# A nanobody against a Ditylenchus destructor cupin

The nanobody covers a loop-rich surface of a cupin domain-containing protein from Ditylenchus destructor, where aromatic rings, prolines and valines lie among charged side chains. All structures and effects of mutations here come from computational prediction, not measurement.

Target: MTIRGTGEEAYDNFAMSVQYNPFDSVTTAFSMPIMNVPGKNITSLLVDYPPGEKAPAHRHGSAFVICYVLSGELRSQMEGEPARIYKKGEHFIEAPGAHHLIAENASQDQNCKVLAVIIHDTSEENVVEYD

Starting nanobody: QVQLQESGGGLVQAGGSLKLSCTASGLTSNINAMGWFRQIARKKREFVASIRLYSGITNYLDSVKGRFIISRDDAKNTLYLQMNSLKPEDTAVYYCAANAFFGGFSRADKINYWGQGTQVTVSS

In silico complex, binder last:
Amino acid sequence: MTIRGTGEEAYDNFAMSVQYNPFDSVTTAFSMPIMNVPGKNITSLLVDYPPGEKAPAHRHGSAFVICYVLSGELRSQMEGEPARIYKKGEHFIEAPGAHHLIAENASQDQNCKVLAVIIHDTSEENVVEYD
Amino acid sequence: QVQLQESGGGLVQAGGSLKLSCTASGLTSNINAMGWFRQIARKKREFVASIRLYSGITNYLDSVKGRFIISRDDAKNTLYLQMNSLKPEDTAVYYCAANAFFGGFSRADKINYWGQGTQVTVSS
């Protein structure tokens, strides 16, 4: 009996199913139950910020979010904290209940791409709440 | 409440041009893309063109690239679709659409807001 096929196949299928869609600001990269944390899912979004792009102010409900800058620079501000520029390879978090006031590409000529990793209740369908 | 009103449809000869307009009211800050879909009889609505409102990035269905031009006038909250070199296969009901940042604009089932549609008929 080989165990490799089951685990490797699931991982490979996940990786191969990632579809970047250049028409949309946001594309789901993956979404799955967290196998060793019952009741929680992990959902990741690829977020595209070409020059001048910005997201509206929002919250992610009770979810915990890690934002990782894949390319370019993102200007971001959580309520109660100063705005900062995050560069490629840097991250920030959005604590449960946090209010993400600013998320924008302030560059006039460079693209920005962000990976948002969201840990949320399995029952939570909408992981974004607008103001 | 977001409301979209199309105009400019009608009958035109093949090779002709039409300019569609979509007047938007009640746009909220979470709306960051607008565009056009079309419905050919007995088929699903298909993506035609989009524009991201803050960055200005445009996208087009391959079959309309070079013939259709999406644009907007922010002062009038109006989206346009200039349709040139029209073919009989462009005959459809054209719908204005608007979407939030975290929505999917490339797929009709992810669109937040629709207009009522305007008929474009291209005769040979």

Numbering is sequential along each chain and follows no antibody scheme. In the binder's CDR3, F101 lies against target S25, V26, V47, Y49 and E53 through P56, while F102 meets target V26, H58, V128 and Y130. In CDR2, R52 forms a salt bridge with target D48. Each variant is made from the best design so far and compared with it.

## F101L and S106Q

Carrying F101L and S106Q in CDR3, the binder is predicted to interact far more weakly than the starting design. No reliable pose emerges. Leucine may underfill the broad site of the F101 ring, and glutamine may be too long to keep serine's hydrogen bonds to target N21 and D24. The two effects cannot be separated.

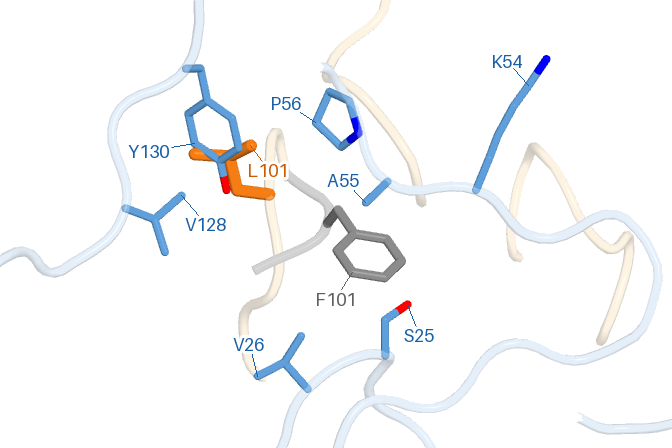
F101L is laid onto the earlier pose near target V26, A55 and P56, with the old side chain gray, the new one orange and target residues blue. These views use one predicted model apiece and draw its polar contacts as dashes; the discussion ignores those that don't recur across predictions.

## R52E and Y54F

In silico, R52E and Y54F in CDR2 should lower affinity sharply. The variant cannot be placed with confidence. Binder R52 had paired with target D48 and hydrogen-bonded to the target backbone at P22 and D24, so glutamate plausibly turns attraction into repulsion. Y54F only removes a hydroxyl from the ring beside target K54.

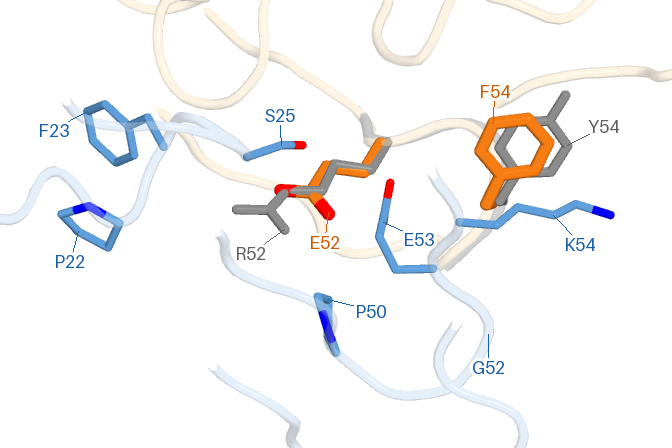
R52E and Y54F are laid onto the earlier pose near target P22, P50, E53 and K54.

## N30Q and Y54E

With N30Q and Y54E in place, predicted binding falls steeply, and the pose is uncertain. N30Q lengthens a CDR1 side chain that rested on target P56 and Y130. Y54E replaces the ring against target K54 with an acid, which may lose packing and sit poorly near target E53.

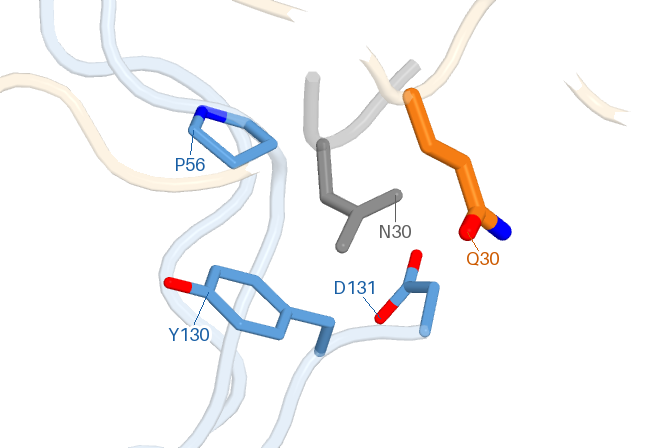
N30Q is laid onto the earlier pose beside target P56, Y130 and D131.

## G104T and S106T

Carrying G104T and S106T in CDR3, the binder forms a weaker modelled interaction than the best design so far. T104 only grazes target D24 and V26, adding little over glycine. T106 keeps the contact with target F23 and a hydrogen bond to D24, but lacks serine's bond to target N21 and its backbone bond to D24. Losing the flexible glycine may distort the loop, though neither mutation is tested alone.

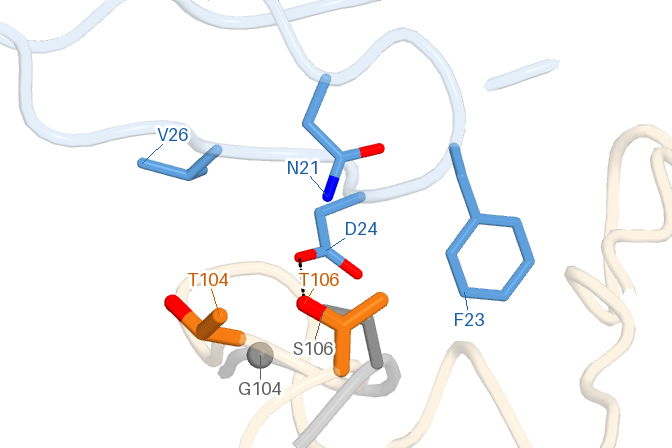
S106T and G104T are shown with target N21, F23, D24 and V26.

## R52Y and Y54E

By computation, R52Y and Y54E should greatly reduce affinity. No dependable pose is found. Tyrosine cannot replace the arginine's salt bridge to target D48, and glutamate removes the ring beside target K54. Making CDR2 more negative probably suits this acidic patch badly.

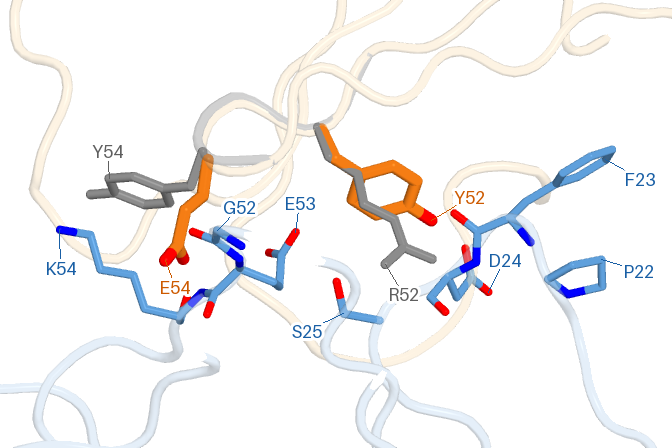
R52Y and Y54E are laid onto the earlier pose near target F23, D24, E53 and K54.

## I31V and N59G

With I31V and N59G in place, predicted binding rises, and both are carried forward. Binder position 31, in CDR1, has no lasting target contact before or after. In CDR2, G59 gives up most of the asparagine's contact with target F23, while elsewhere binder F102 gains target H60. These contacts do not clearly explain the improvement.

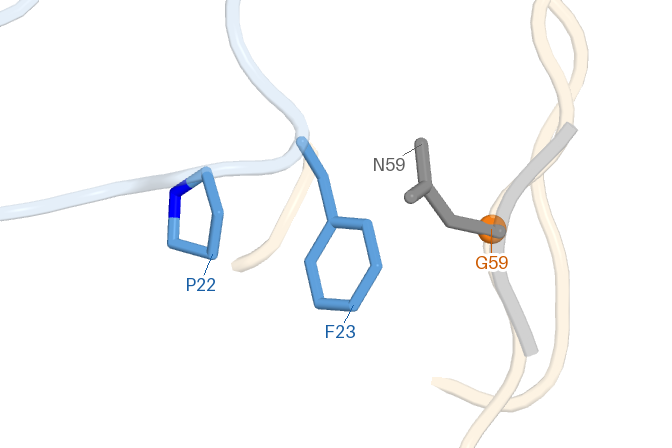
N59G is shown beside target P22 and F23.

## F101Y and F102I

Carrying F101Y and F102I, the binder is expected to interact far more weakly than the best design so far. Its placement is unreliable. Tyrosine adds a hydroxyl that may not fit among target V26, V47 and Y49. Isoleucine removes the flat ring that lay against target H58, H60 and Y130. Either could account for the loss.

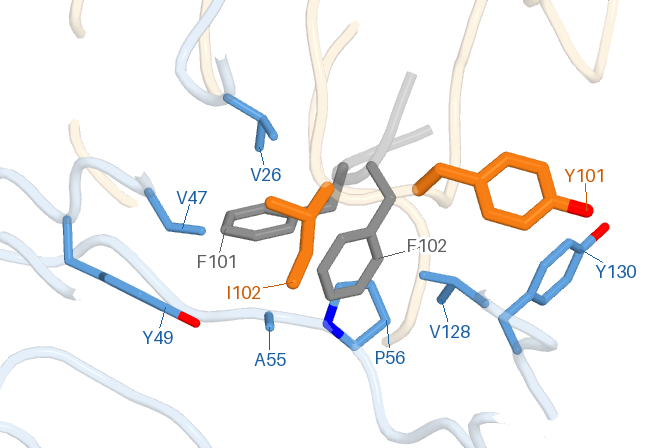
F101Y and F102I are shown with target V26, V47, Y49 and Y130.

## I57K and T58I

In silico, I57K and T58I in CDR2 should raise affinity, and both are kept. Binder I57 simply rested on target P50. K57 preserves that contact and adds a salt bridge to target D48 and a hydrogen bond to the P22 backbone. These plausibly outweigh the like charge of nearby target K113. Binder position 58 makes no steady contact in either form, while F101 gains a backbone hydrogen bond to target S25.

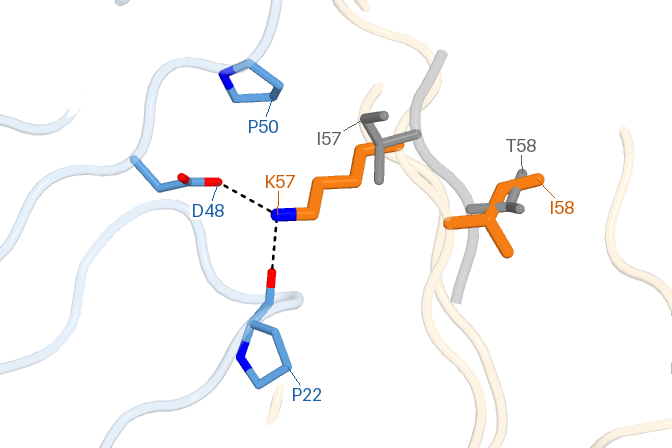
I57K and T58I are shown with target P22, D48 and P50.

## F101M and F102I

With F101M and F102I in place, modelled binding falls sharply. The pose shifts: M101 lies only against target Y130, and I102 has no stable contact. The hydrogen bond from binder N32 to target E53 also disappears. Both replacements are hydrophobic, which suggests that this surface needs the size and shape of one or both rings.

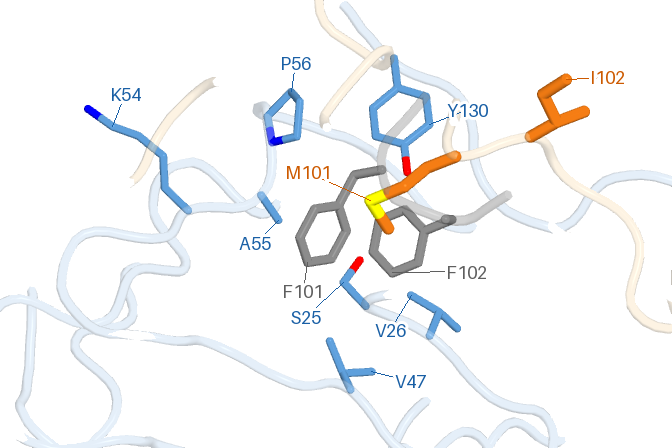
F101M and F102I are shown with target V26, V47, P56 and Y130.

## S50G and S106T

Carrying S50G and S106T, the binder forms a far stronger predicted interaction, and this becomes the best design so far. Binder position 50, in CDR2, only brushes target F23 before and after. T106 keeps serine's hydrogen bonds to target D24 and adds packing against N21, F23 and D24. Binder R52 and F105 also settle onto target F23, although some contacts are lost, including that of F102 with target V26.

Glycine may leave room for a closer fit while threonine's methyl group adds surface. S106T also appeared in a poorer variant with G104T, so its value may depend on the surrounding residues.

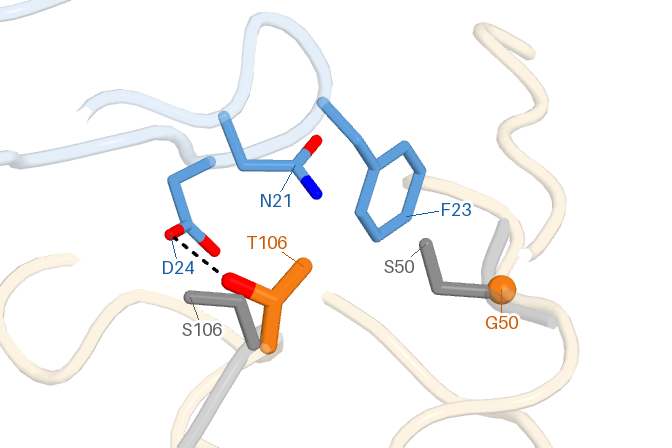
S106T and S50G are shown with target N21, F23 and D24.

## K57L and G104K

In the model, K57L and G104K should lower affinity by a wide margin. L57 still touches target P50 but loses lysine's salt bridge to D48, hydrogen bond to P22 and contact with F23. In CDR3, K104 merely skims target D24, V26, T27 and T28. The missing charge at binder position 57 and the loss of glycine at 104 may both contribute.

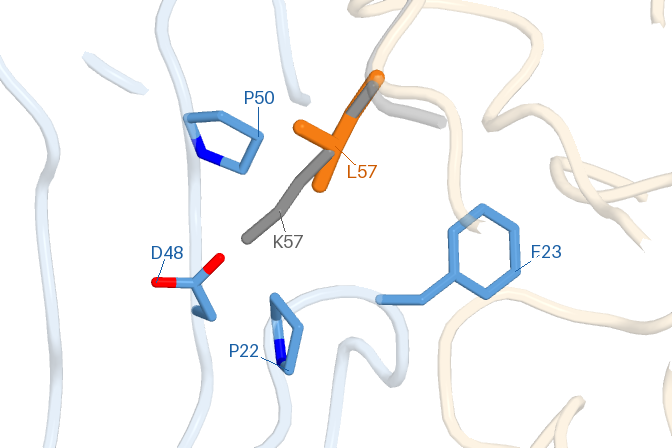
K57L is shown with target P22, F23, D48 and P50.

## K57I and F105D

With K57I and F105D in place, computed binding drops steeply. The binder shifts, and I57 retains only target P50. In CDR3, D105 loses phenylalanine's contact with target F23 and its backbone hydrogen bond to D24. Besides the cost of the lost lysine salt bridge, an acid so near target D24 may be repelled.

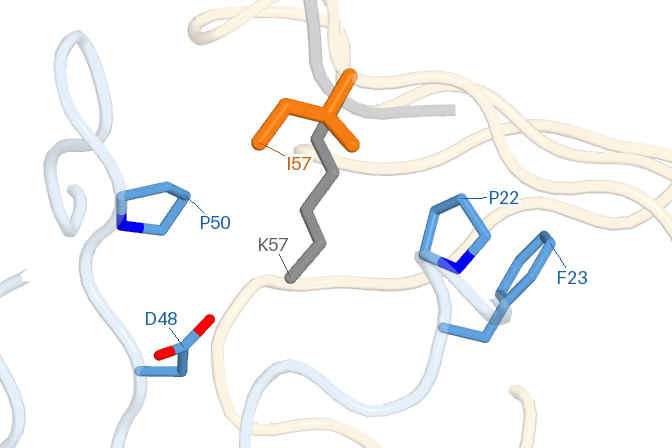
K57I is shown with target P22, F23, D48 and P50.

## S29A and N30A

Carrying S29A and N30A in CDR1, the binder forms a predicted interaction that roughly matches the best design so far, and the mutations are not kept. Like the serine, A29 hardly reaches target P56. A30 keeps target Y130 but loses P56, while binder F102 regains target V26. The polar groups at these two CDR1 positions seem to contribute little.

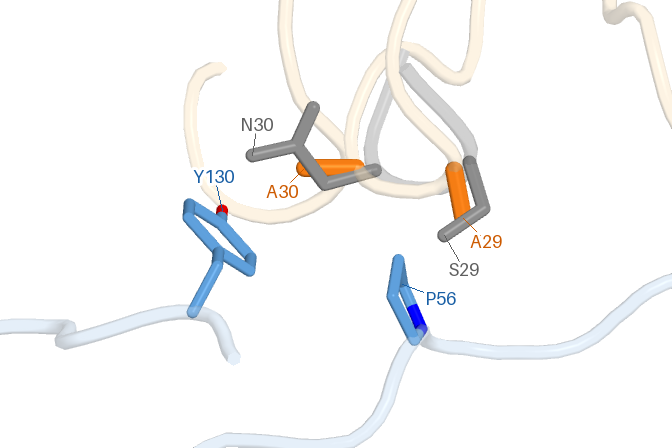
N30A and S29A are shown beside target P56 and Y130.

## F102T and T106L

In silico, F102T and T106L should weaken affinity greatly. The pose moves, and T102 only grazes target V128 and Y130, losing the ring's contacts with H58 and H60. L106 leaves target N21, F23 and D24 for T43 and E125. Threonine is probably too small to replace the ring, and leucine has no hydroxyl to offer target D24.

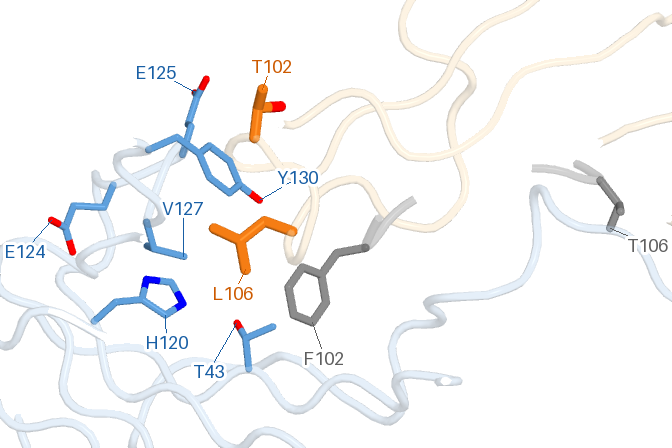
F102T and T106L are shown with the old binder laid onto the new pose, near target T43, E125 and Y130.

## N30H and Y54F

With N30H and Y54F in place, predicted binding stays about level, and neither is carried forward. H30 keeps target P56 and Y130 and adds a hydrogen bond to the D131 backbone, without evident benefit. F54 rests on target K54 as tyrosine did. The hydroxyl thus appears dispensable, which points to R52E as the likelier cause of the earlier loss with Y54F.

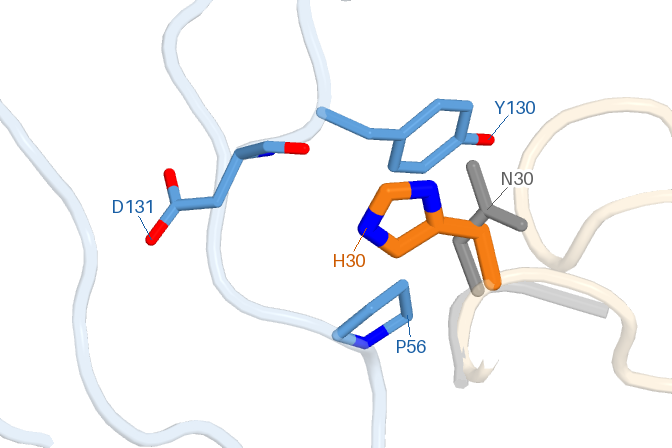
N30H is shown with target P56, Y130 and D131.

## The resulting design

The overall best design carries I31V, S50G, I57K, T58I, N59G and S106T. It is predicted to bind far better than the start, with a confidently modelled interface.

Final nanobody: QVQLQESGGGLVQAGGSLKLSCTASGLTSNVNAMGWFRQIARKKREFVAGIRLYSGKIGYLDSVKGRFIISRDDAKNTLYLQMNSLKPEDTAVYYCAANAFFGGFTRADKINYWGQGTQVTVSS

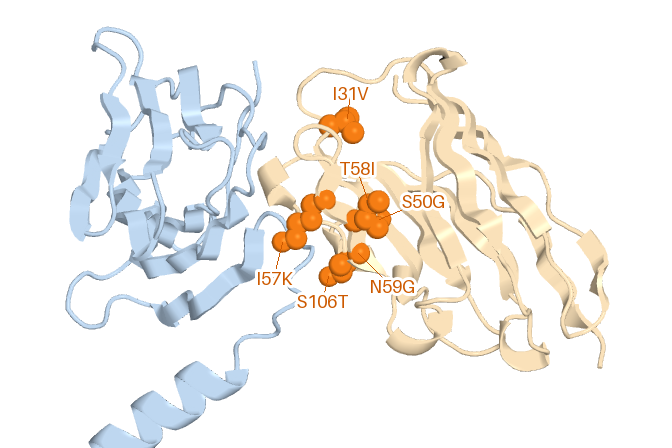
The final complex shows the target in pale blue and the binder in pale orange, with side chains that differ from the start as orange spheres.

## What this target wants from a binder

Because mutations come in pairs, preferences at single positions are inferences. In CDR3, the predictions favor phenylalanine at 101, against target V26, V47, Y49 and P56, and at 102, against target H58, H60 and Y130. They favor enclosing target F23 with binder F105 and T106, alongside a small residue at 50, while the hydroxyl at 106 bonds to target D24. In CDR2, they favor positive R52 and K57 facing target D48, and an aromatic ring at 54 beside target K54.

Binder positions 29 and 30 tolerate some change. The predictions disfavor acids at binder 52, 54 or 105, aliphatic replacements for K57, larger residues in place of G104, glutamine or leucine at 106, and every tested replacement for F101 or F102.